A minibinder against ribosomal silencing factor RsfS

The target was ribosomal silencing factor RsfS: MTGKLQTVVDAIESKKAKGILVLDFQGESSLCDYAVICTGSSNRNIQAITDEVDKKIRESGEIRLGIEGYDEAKWVLVDLDDIVVHIMDEETRDYYKLEVLWNEAKEIIKR

The starting minibinder was: MSEFQRKLDKIKEEILEALENGIYTLEEGLEVLAEKVREEFGEGSDPIIRLYAFRVSNEWERRRQ

Predicted structure:
Amino acid sequence: MTGKLQTVVDAIESKKAKGILVLDFQGESSLCDYAVICTGSSNRNIQAITDEVDKKIRESGEIRLGIEGYDEAKWVLVDLDDIVVHIMDEETRDYYKLEVLWNEAKEIIKR
Amino acid sequence: MSEFQRKLDKIKEEILEALENGIYTLEEGLEVLAEKVREEFGEGSDPIIRLYAFRVSNEWERRRQ
Repeated sequence: MTGKLQTVVDAIESKKAKGILVLDFQGESSLCDYAVICTGSSNRNIQAITDEVDKKIRESGEIRLGIEGYDEAKWVLVDLDDIVVHIMDEETRDYYKLEVLWNEAKEIIKR
Repeated sequence: MSEFQRKLDKIKEEILEALENGIYTLEEGLEVLAEKVREEFGEGSDPIIRLYAFRVSNEWERRRQ
């Protein structure tokens, strides 16, 4: 696992994210190389997870291209260029089922 | 899902290329992106449009610099 990817996973775990899933597109998608999907327990927890990811990425000197959905905190997208992080509430995650959409990607973490 | 992903990726790359070549403004490109995704996958595609529009916007902003 790359140092950047490990940084993201450690950040989301430190803020008590649930259902952590890391998908490796194996270089076959121009969307990203990795998708990281996790569930936050509340709007505040989702924002805290997002803040920690953003903080740790900046401290590591890595590039963050954008964050979307922070204020509503139902589905926050963090674009790290090769990694896209999805921080979702349970209802939104169950509704959209992104892991089903990307079931051909390689699961390298599932907690 | 692989074919689904490939079609989405192709749409994204076509829009980015059109932006690079000056054919669209970003606003126009994102509008065309949404139209193409809806034509291909239907009305339930709004979350995918959101994700791909986000990626296109971020990648385009980086390329402009």

All structures and outcomes here were computed predictions, and none came from a measurement of binding.

The first variant carried p.Met1Tyr/p.Arg50Lys. Binder Met1 had only grazed target Glu104, whereas Arg50, on helix 3, had formed a salt bridge with target Glu68, lain against Trp75 and Leu77, and hydrogen-bonded to the Trp75 backbone. Predicted binding was greatly reduced, and the starting design remained the baseline. No reliable pose emerged. Lysine may have been unable to replace arginine's broad, flat end, although neither mutation was tested alone.

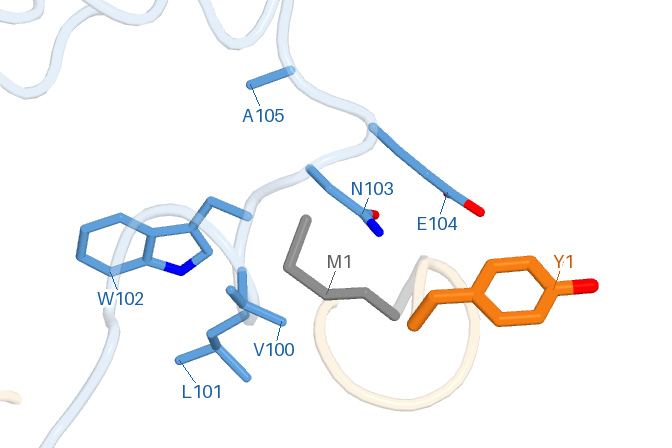
The p.Met1Tyr mutation on the earlier pose near target Glu104, with the old side chain gray, the new one orange and target residues blue. Each close-up shows one of several predicted models, with close polar atoms joined by dashes; the text follows the consensus of the predictions, so the two can differ.

The p.Asp9Arg mutation replaced a helix 1 residue that had hydrogen-bonded to Ser29 and Ser30 in a target loop. The predicted effect was positive, and this became the baseline. Arg9 rested on target Ser30 and bonded to the Glu28 backbone, suggesting that a longer, positive side chain suited this acidic stretch.

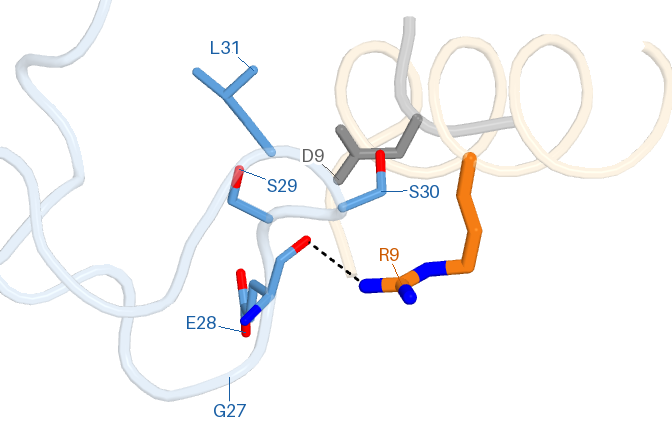
The p.Asp9Arg mutation beside target Glu28, Ser29 and Ser30.

Next came p.Gln5Glu/p.Tyr52Leu. Gln5, on binder helix 1, had touched target Glu28 and Ser29, while Tyr52, on helix 3, had hydrogen-bonded to target Ser30 and the Leu31 backbone. Predicted binding fell sharply, and the pair was dropped. Glu5 bonded to target Ser30, but Leu52 kept only a nonpolar contact with target Leu31. Losing the tyrosine hydroxyl may have mattered in this pose.

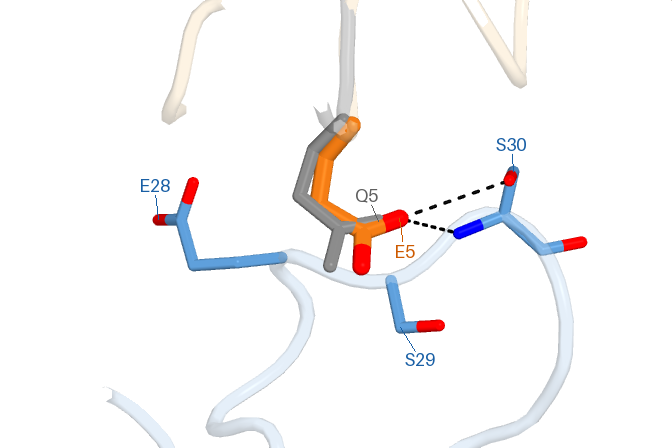
The p.Gln5Glu mutation beside target Glu28, Ser29 and Ser30.

In p.Arg50Tyr/p.Tyr52Leu, the same leucine accompanied replacement of the arginine paired with target Glu68. The predicted effect was negative, so the baseline stood. Tyr50 lay against target Glu68, Trp75 and Leu77 and kept the backbone bond, while Leu52 scarcely reached target Leu31. Giving up polar contacts at both positions was a plausible cost.

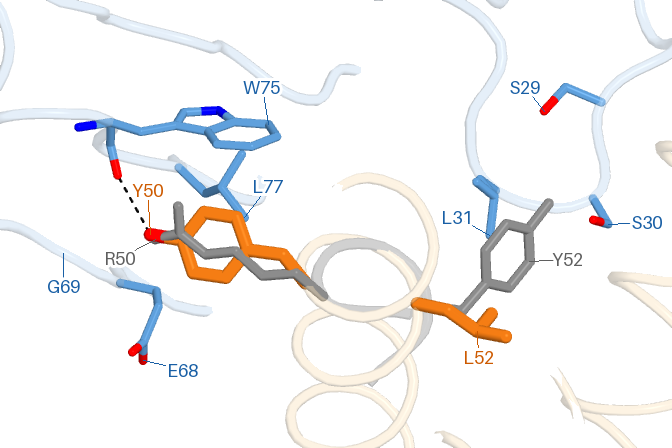
The p.Arg50Tyr/p.Tyr52Leu mutations with target Leu31, Glu68, Trp75 and Leu77.

The p.Gln5Glu/p.Arg50Tyr/p.Leu51Val variant combined two earlier mutations with a shortening of Leu51, which had reached from helix 3 to target Leu31, Trp75, Leu77, His86 and Trp102. Predicted binding improved, and all three were carried forward. Val51 kept those neighbors except Trp102, Tyr50 sat as in the previous variant, and Glu5 touched target Ser29. Valine may have fitted better beside the new ring, but its contribution was not isolated.

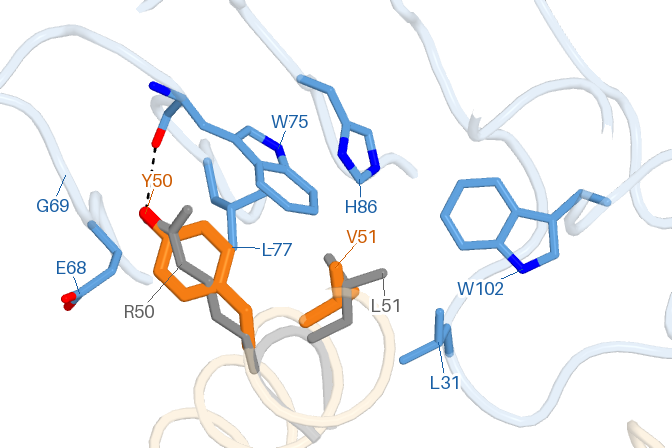
The p.Arg50Tyr/p.Leu51Val mutations with target Leu31, Glu68, Trp75, Leu77 and His86.

With p.Tyr52Gln, the binder exchanged a ring that still touched target Leu31 and bonded to Ser30. The predicted effect was strongly negative, and tyrosine stayed. Gln52 reached target Leu31 without the Ser30 bond, and its polar amide was probably a poor partner for leucine.

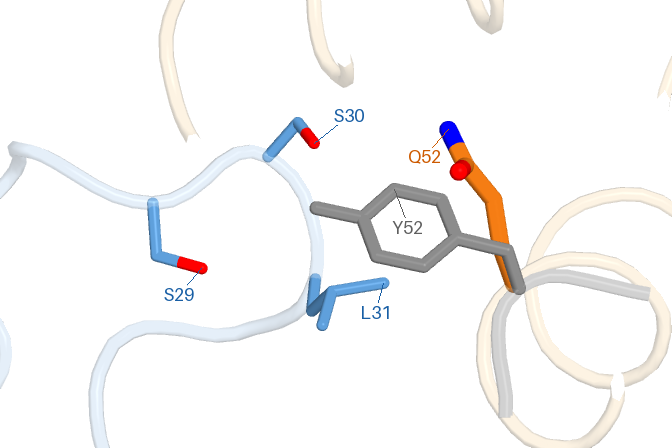
The p.Tyr52Gln mutation beside target Ser30 and Leu31.

The p.Ser45Trp mutation enlarged a binder loop residue that had made no consistent target contact. Predicted binding was greatly reduced, leaving the baseline in place. Trp45 touched only target Leu101, which binder Phe4 ceased to contact, so the two rings may have competed for it.

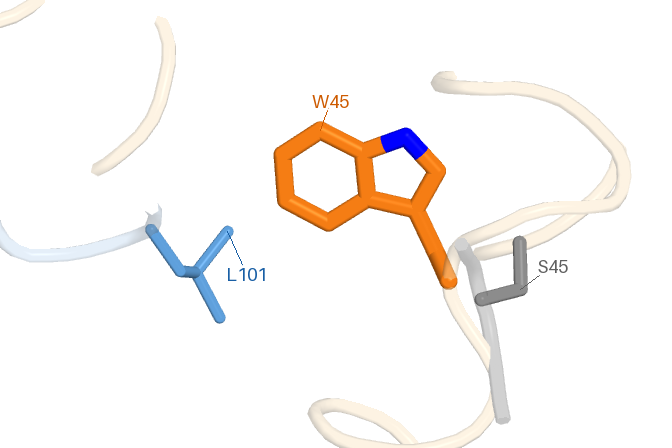
The p.Ser45Trp mutation beside target Leu101.

In p.Ser45Trp/p.Phe54Val, that tryptophan came with a change to Phe54 on helix 3, which had covered target strand residues Gly66 to Glu68 and Leu77 to Asp79. The predicted effect was negative, and neither mutation was kept. The binder shifted, setting Trp45 among target Trp75, Tyr96, Leu98 and Leu101, while Val54 only brushed target Leu65 and Asp79. Lost coverage of the strands may have outweighed the new packing.

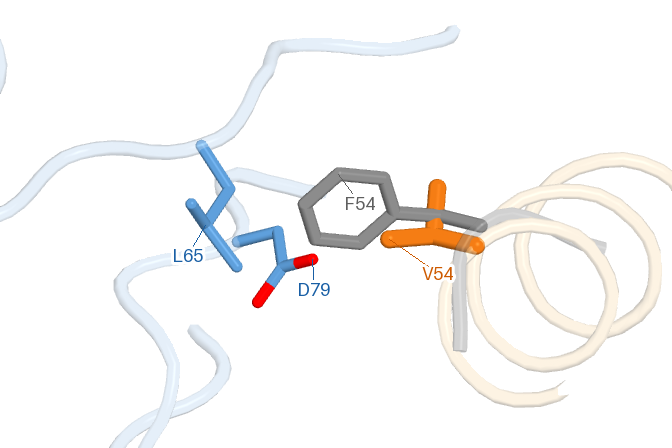
The p.Phe54Val mutation near target Leu65 and Asp79, with the old binder overlaid on the new pose.

The p.Ser45Trp/p.Tyr52Leu variant paired the tryptophan with replacement of the tyrosine at target Ser30 and Leu31. Predicted binding improved, and both mutations entered the baseline. In a shifted pose, Trp45 nestled among target Trp75, Tyr96, Leu98 and Leu101, Leu52 retained contact with target Leu31, and Phe4 gained target Trp102. Since tryptophan alone had been unfavorable, Leu52 made the difference in this setting, perhaps by letting the binder settle with the indole buried.

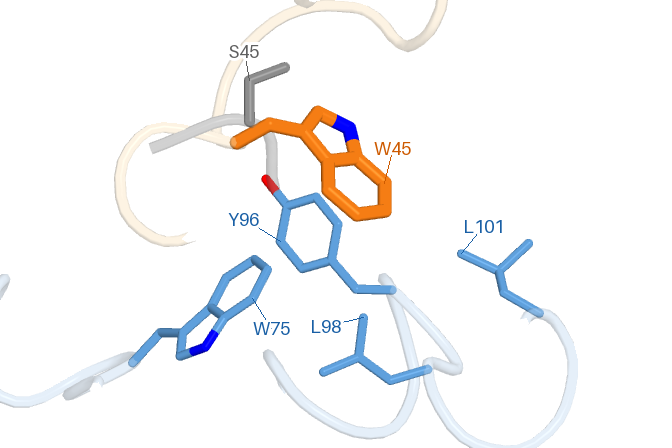
The p.Ser45Trp mutation among target Trp75, Tyr96, Leu98 and Leu101, with the old binder overlaid on the new pose.

Then came p.Ser2Asn/p.Arg55Tyr. Binder Ser2 had bonded to the target Leu101 backbone, and Arg55, on helix 3, had paired with target Asp79 while bonding to the Leu31 and Asp81 backbones. The predicted effect was strongly negative, and the variant was discarded. It gave no dependable pose, but tyrosine seemed unlikely to reproduce arginine's charged network.

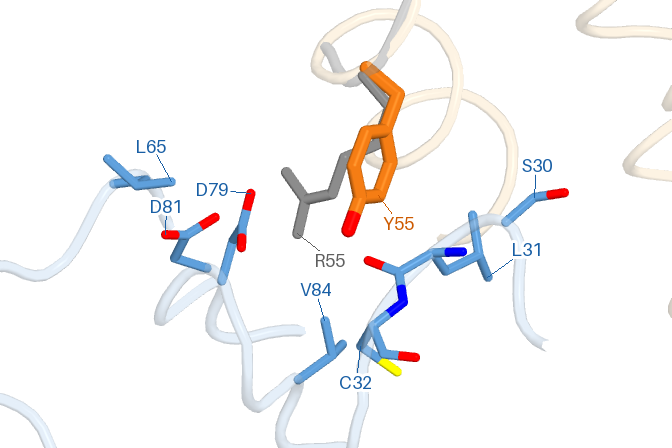
The p.Arg55Tyr mutation on the earlier pose near target Leu31, Asp79 and Asp81.

The p.Phe4Trp/p.Val51Leu variant enlarged Phe4, which had lain on target Leu101 and Trp102, and Val51, which had met target Leu31 and Leu77. Predicted binding dropped steeply, and the baseline held. Both side chains gained neighbors, but binder Ser2 lost its bond to target Leu101, and Glu5 lost those to target Ser29 and Trp102. The added bulk may have disturbed these polar contacts.

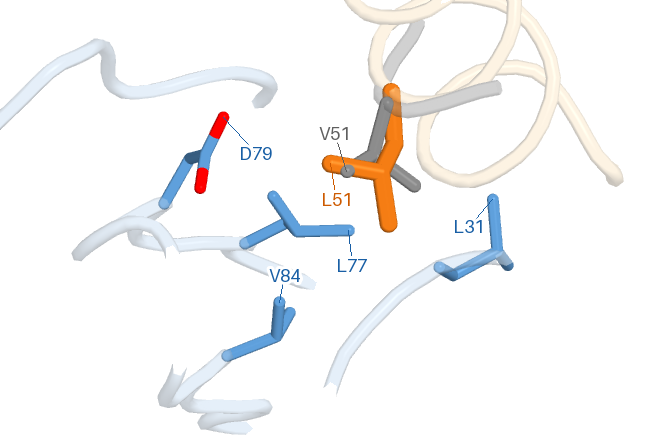
The p.Val51Leu mutation among target Leu31, Leu77, Asp79 and Val84.

In p.Leu8Val/p.Pro47Ala, two binder residues shrank: Leu8 on helix 1, against target Leu31, and Pro47 on helix 3, against target Trp75 and Leu77. A large negative predicted effect ruled the pair out. The pose moved, Val8 hardly reached target Leu31, and Ala47 met target Trp75 and Tyr96. Either original residue may have helped hold the binder's orientation.

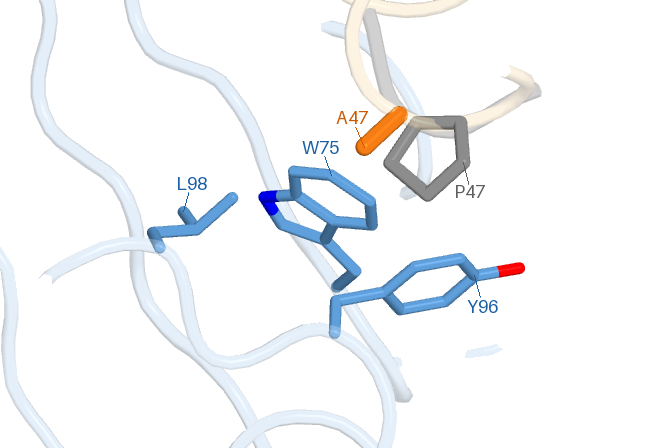
The p.Pro47Ala mutation near target Trp75 and Tyr96, with the old binder overlaid on the new pose.

The p.Phe4Lys/p.Arg9Lys/p.Asp46Met variant changed the ring on target Leu101 and Trp102, an arginine now only skimming target Glu28 and Ser30, and a helix 3 aspartate near the like-charged target Glu68. Predicted binding was much reduced, and none was retained. In a shifted pose, Met46 touched target Tyr96, Lys9 remained marginal and Lys4 found no steady partner. Losing the aromatic contact was a likely contributor.

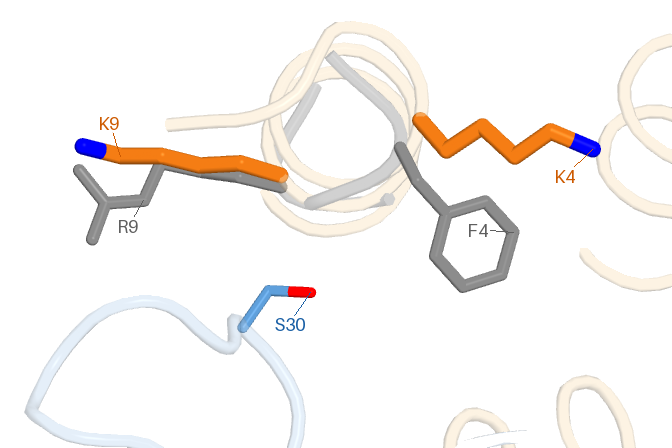
The p.Phe4Lys/p.Arg9Lys mutations with target Ser30, the old binder overlaid on the new pose.

With p.Ser2Arg/p.Arg55His, the binder's partners for the target Leu101 backbone and Asp79 changed again. The predicted effect was strongly negative, and the baseline was kept. Arg2 formed a salt bridge with target Glu104, while His55 held target Leu31 but lost Asp79 and Asp81. The new charge pair apparently could not make up for the lost bonds.

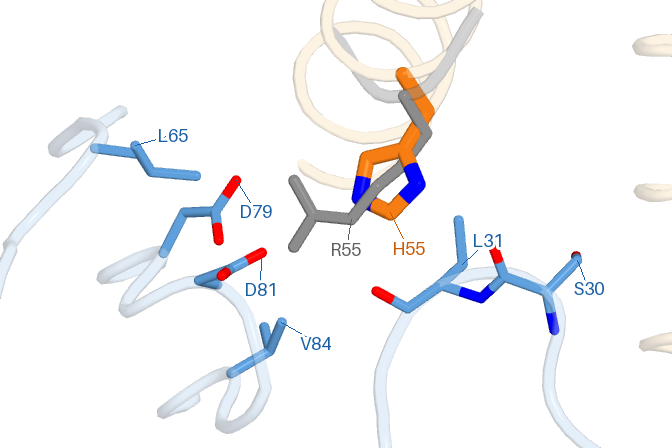
The p.Arg55His mutation near target Leu31, Asp79 and Asp81.

The p.Glu5Gln/p.Tyr50Arg/p.Val51Leu variant restored three starting residues. Glu5 had bonded to target Ser29, Ser30 and Trp102, Tyr50 had covered target Gly66, Glu68 and Leu77, and Val51 had touched target Leu31 and Leu77. Predicted binding fell far below the baseline, which stood. Arg50 regained its salt bridge with target Glu68, but the binder moved and Phe4 left target Leu101 and Trp102. The original trio seemed ill suited to the newer pose.

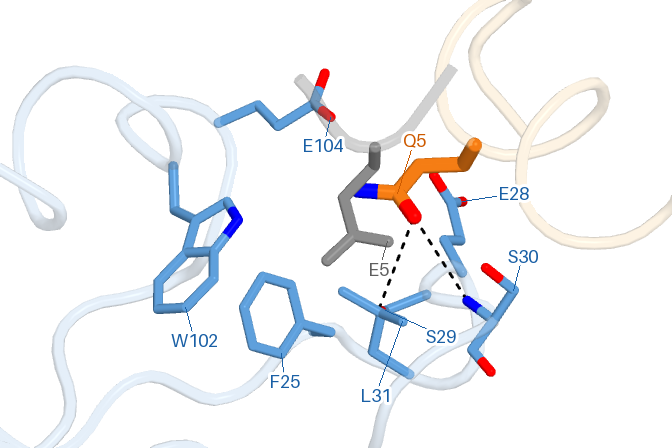
The p.Glu5Gln mutation near target Ser29, Ser30 and Trp102.

In p.Tyr50Ile/p.Leu52Gln, the ring over the target strands and the leucine on target Leu31 were replaced. The predicted effect was heavily negative, and both were left behind. Ile50 made no lasting contact, while Gln52 still touched target Leu31. Isoleucine probably lacked the reach, and glutamine again offered a polar group to a nonpolar neighbor.

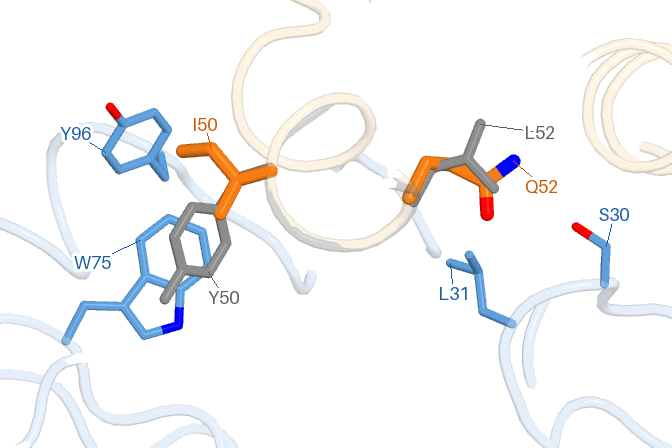
The p.Tyr50Ile/p.Leu52Gln mutations with target Leu31 and Trp75, the old binder overlaid on the new pose.

The p.Val51Ala/p.Phe54Arg variant altered the valine on target Leu31 and Leu77 and a phenylalanine that by now touched only target Leu65. Predicted binding was essentially unchanged, as was the baseline. Ala51 kept target Leu77, and Arg54 bonded to the target Leu65 backbone and paired with Asp79. Polar gains may have offset lost packing.

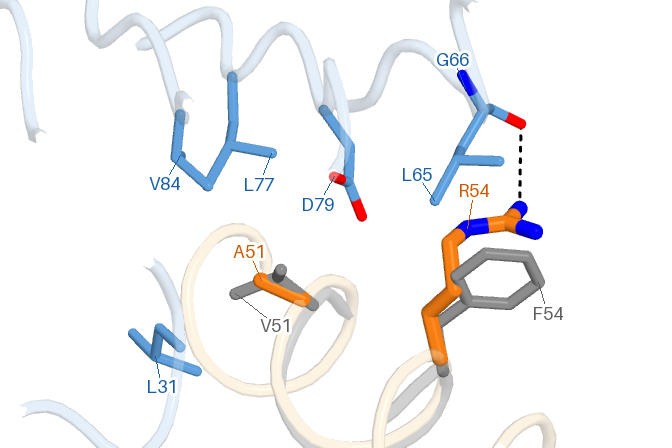
The p.Val51Ala/p.Phe54Arg mutations with target Leu31, Leu65, Leu77 and Asp79.

Next, p.Asp46Leu/p.Arg55His replaced the aspartate near target Glu68 and the arginine paired with target Asp79. Predicted binding was greatly reduced, and the pair was rejected. No trustworthy pose was available to explain this, though it matched the other variants lacking Arg55.

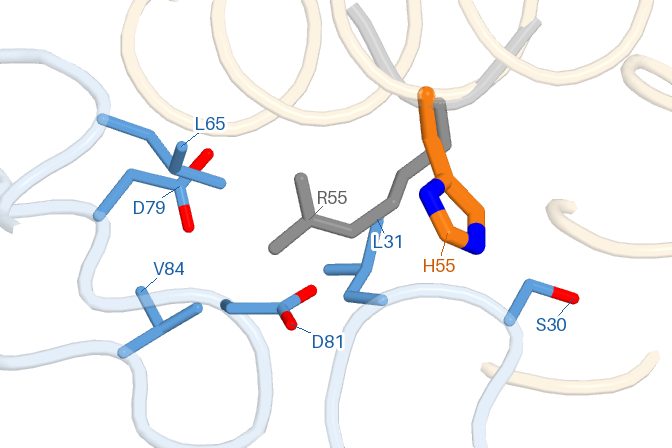
The p.Arg55His mutation on the earlier pose near target Leu31, Asp79 and Asp81.

The p.Ala34Val/p.Arg38Glu/p.Phe54Ala variant changed two helix 2 residues without steady target contacts, along with the ring on target Leu65. The predicted effect was about neutral, and the baseline remained. Val34 and Glu38 stayed out of the interface, and Ala54 just grazed target Asp79. Binder Phe54 had apparently become dispensable after the pose shifted.

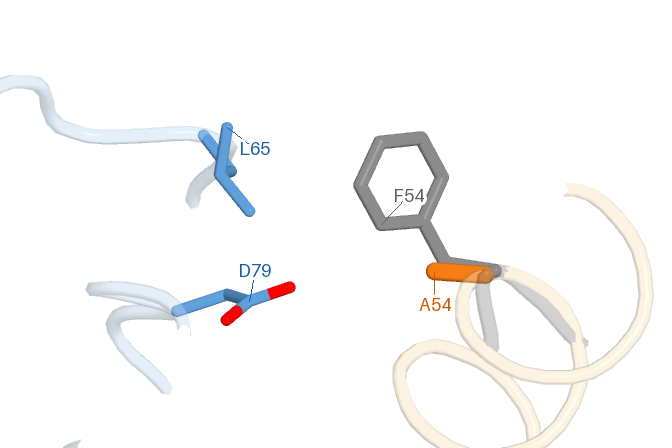
The p.Phe54Ala mutation near target Leu65 and Asp79.

The best design carried p.Gln5Glu/p.Asp9Arg/p.Ser45Trp/p.Arg50Tyr/p.Leu51Val/p.Tyr52Leu, with a confidently modelled interface and predicted binding greatly improved over the start. Its sequence was: MSEFERKLRKIKEEILEALENGIYTLEEGLEVLAEKVREEFGEGWDPIIYVLAFRVSNEWERRRQ

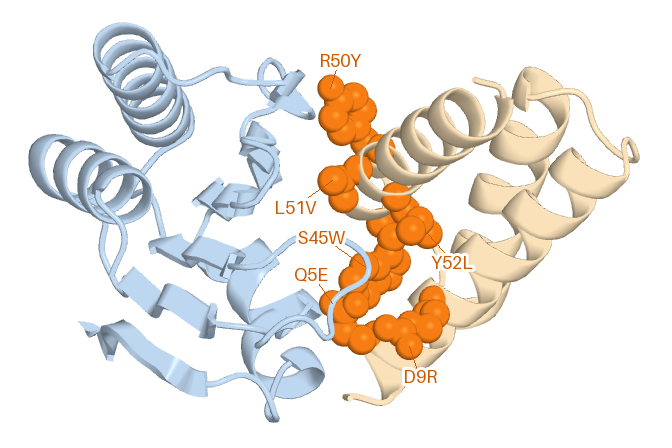
The final complex, with the target pale blue, the binder pale orange and side chains differing from the start as orange spheres.

Overall, the predictions favored aromatic coverage of the target's hydrophobic patch, with binder Trp45 against target Trp75, Tyr96, Leu98 and Leu101, and binder Phe4 against target Leu101 and Trp102. The tryptophan helped only alongside binder Leu52, which joined Leu8 around target Leu31. Over the target strands, they favored binder Pro47, an aromatic Tyr50 and a small nonpolar residue at 51, while position 54 became tolerant. The main polar contacts came from binder Arg55 at target Asp79 and binder Glu5 at target Ser29, Ser30 and Trp102.

The predictions disfavored replacing binder Arg55, putting glutamine at 52 and, in the final pose, enlarging 4 and 51, trimming 8 and 47, or removing the ring at 4 or 50. Most of that evidence came from combined mutations, and the predicted value of a side chain depended on its neighbors and on the pose.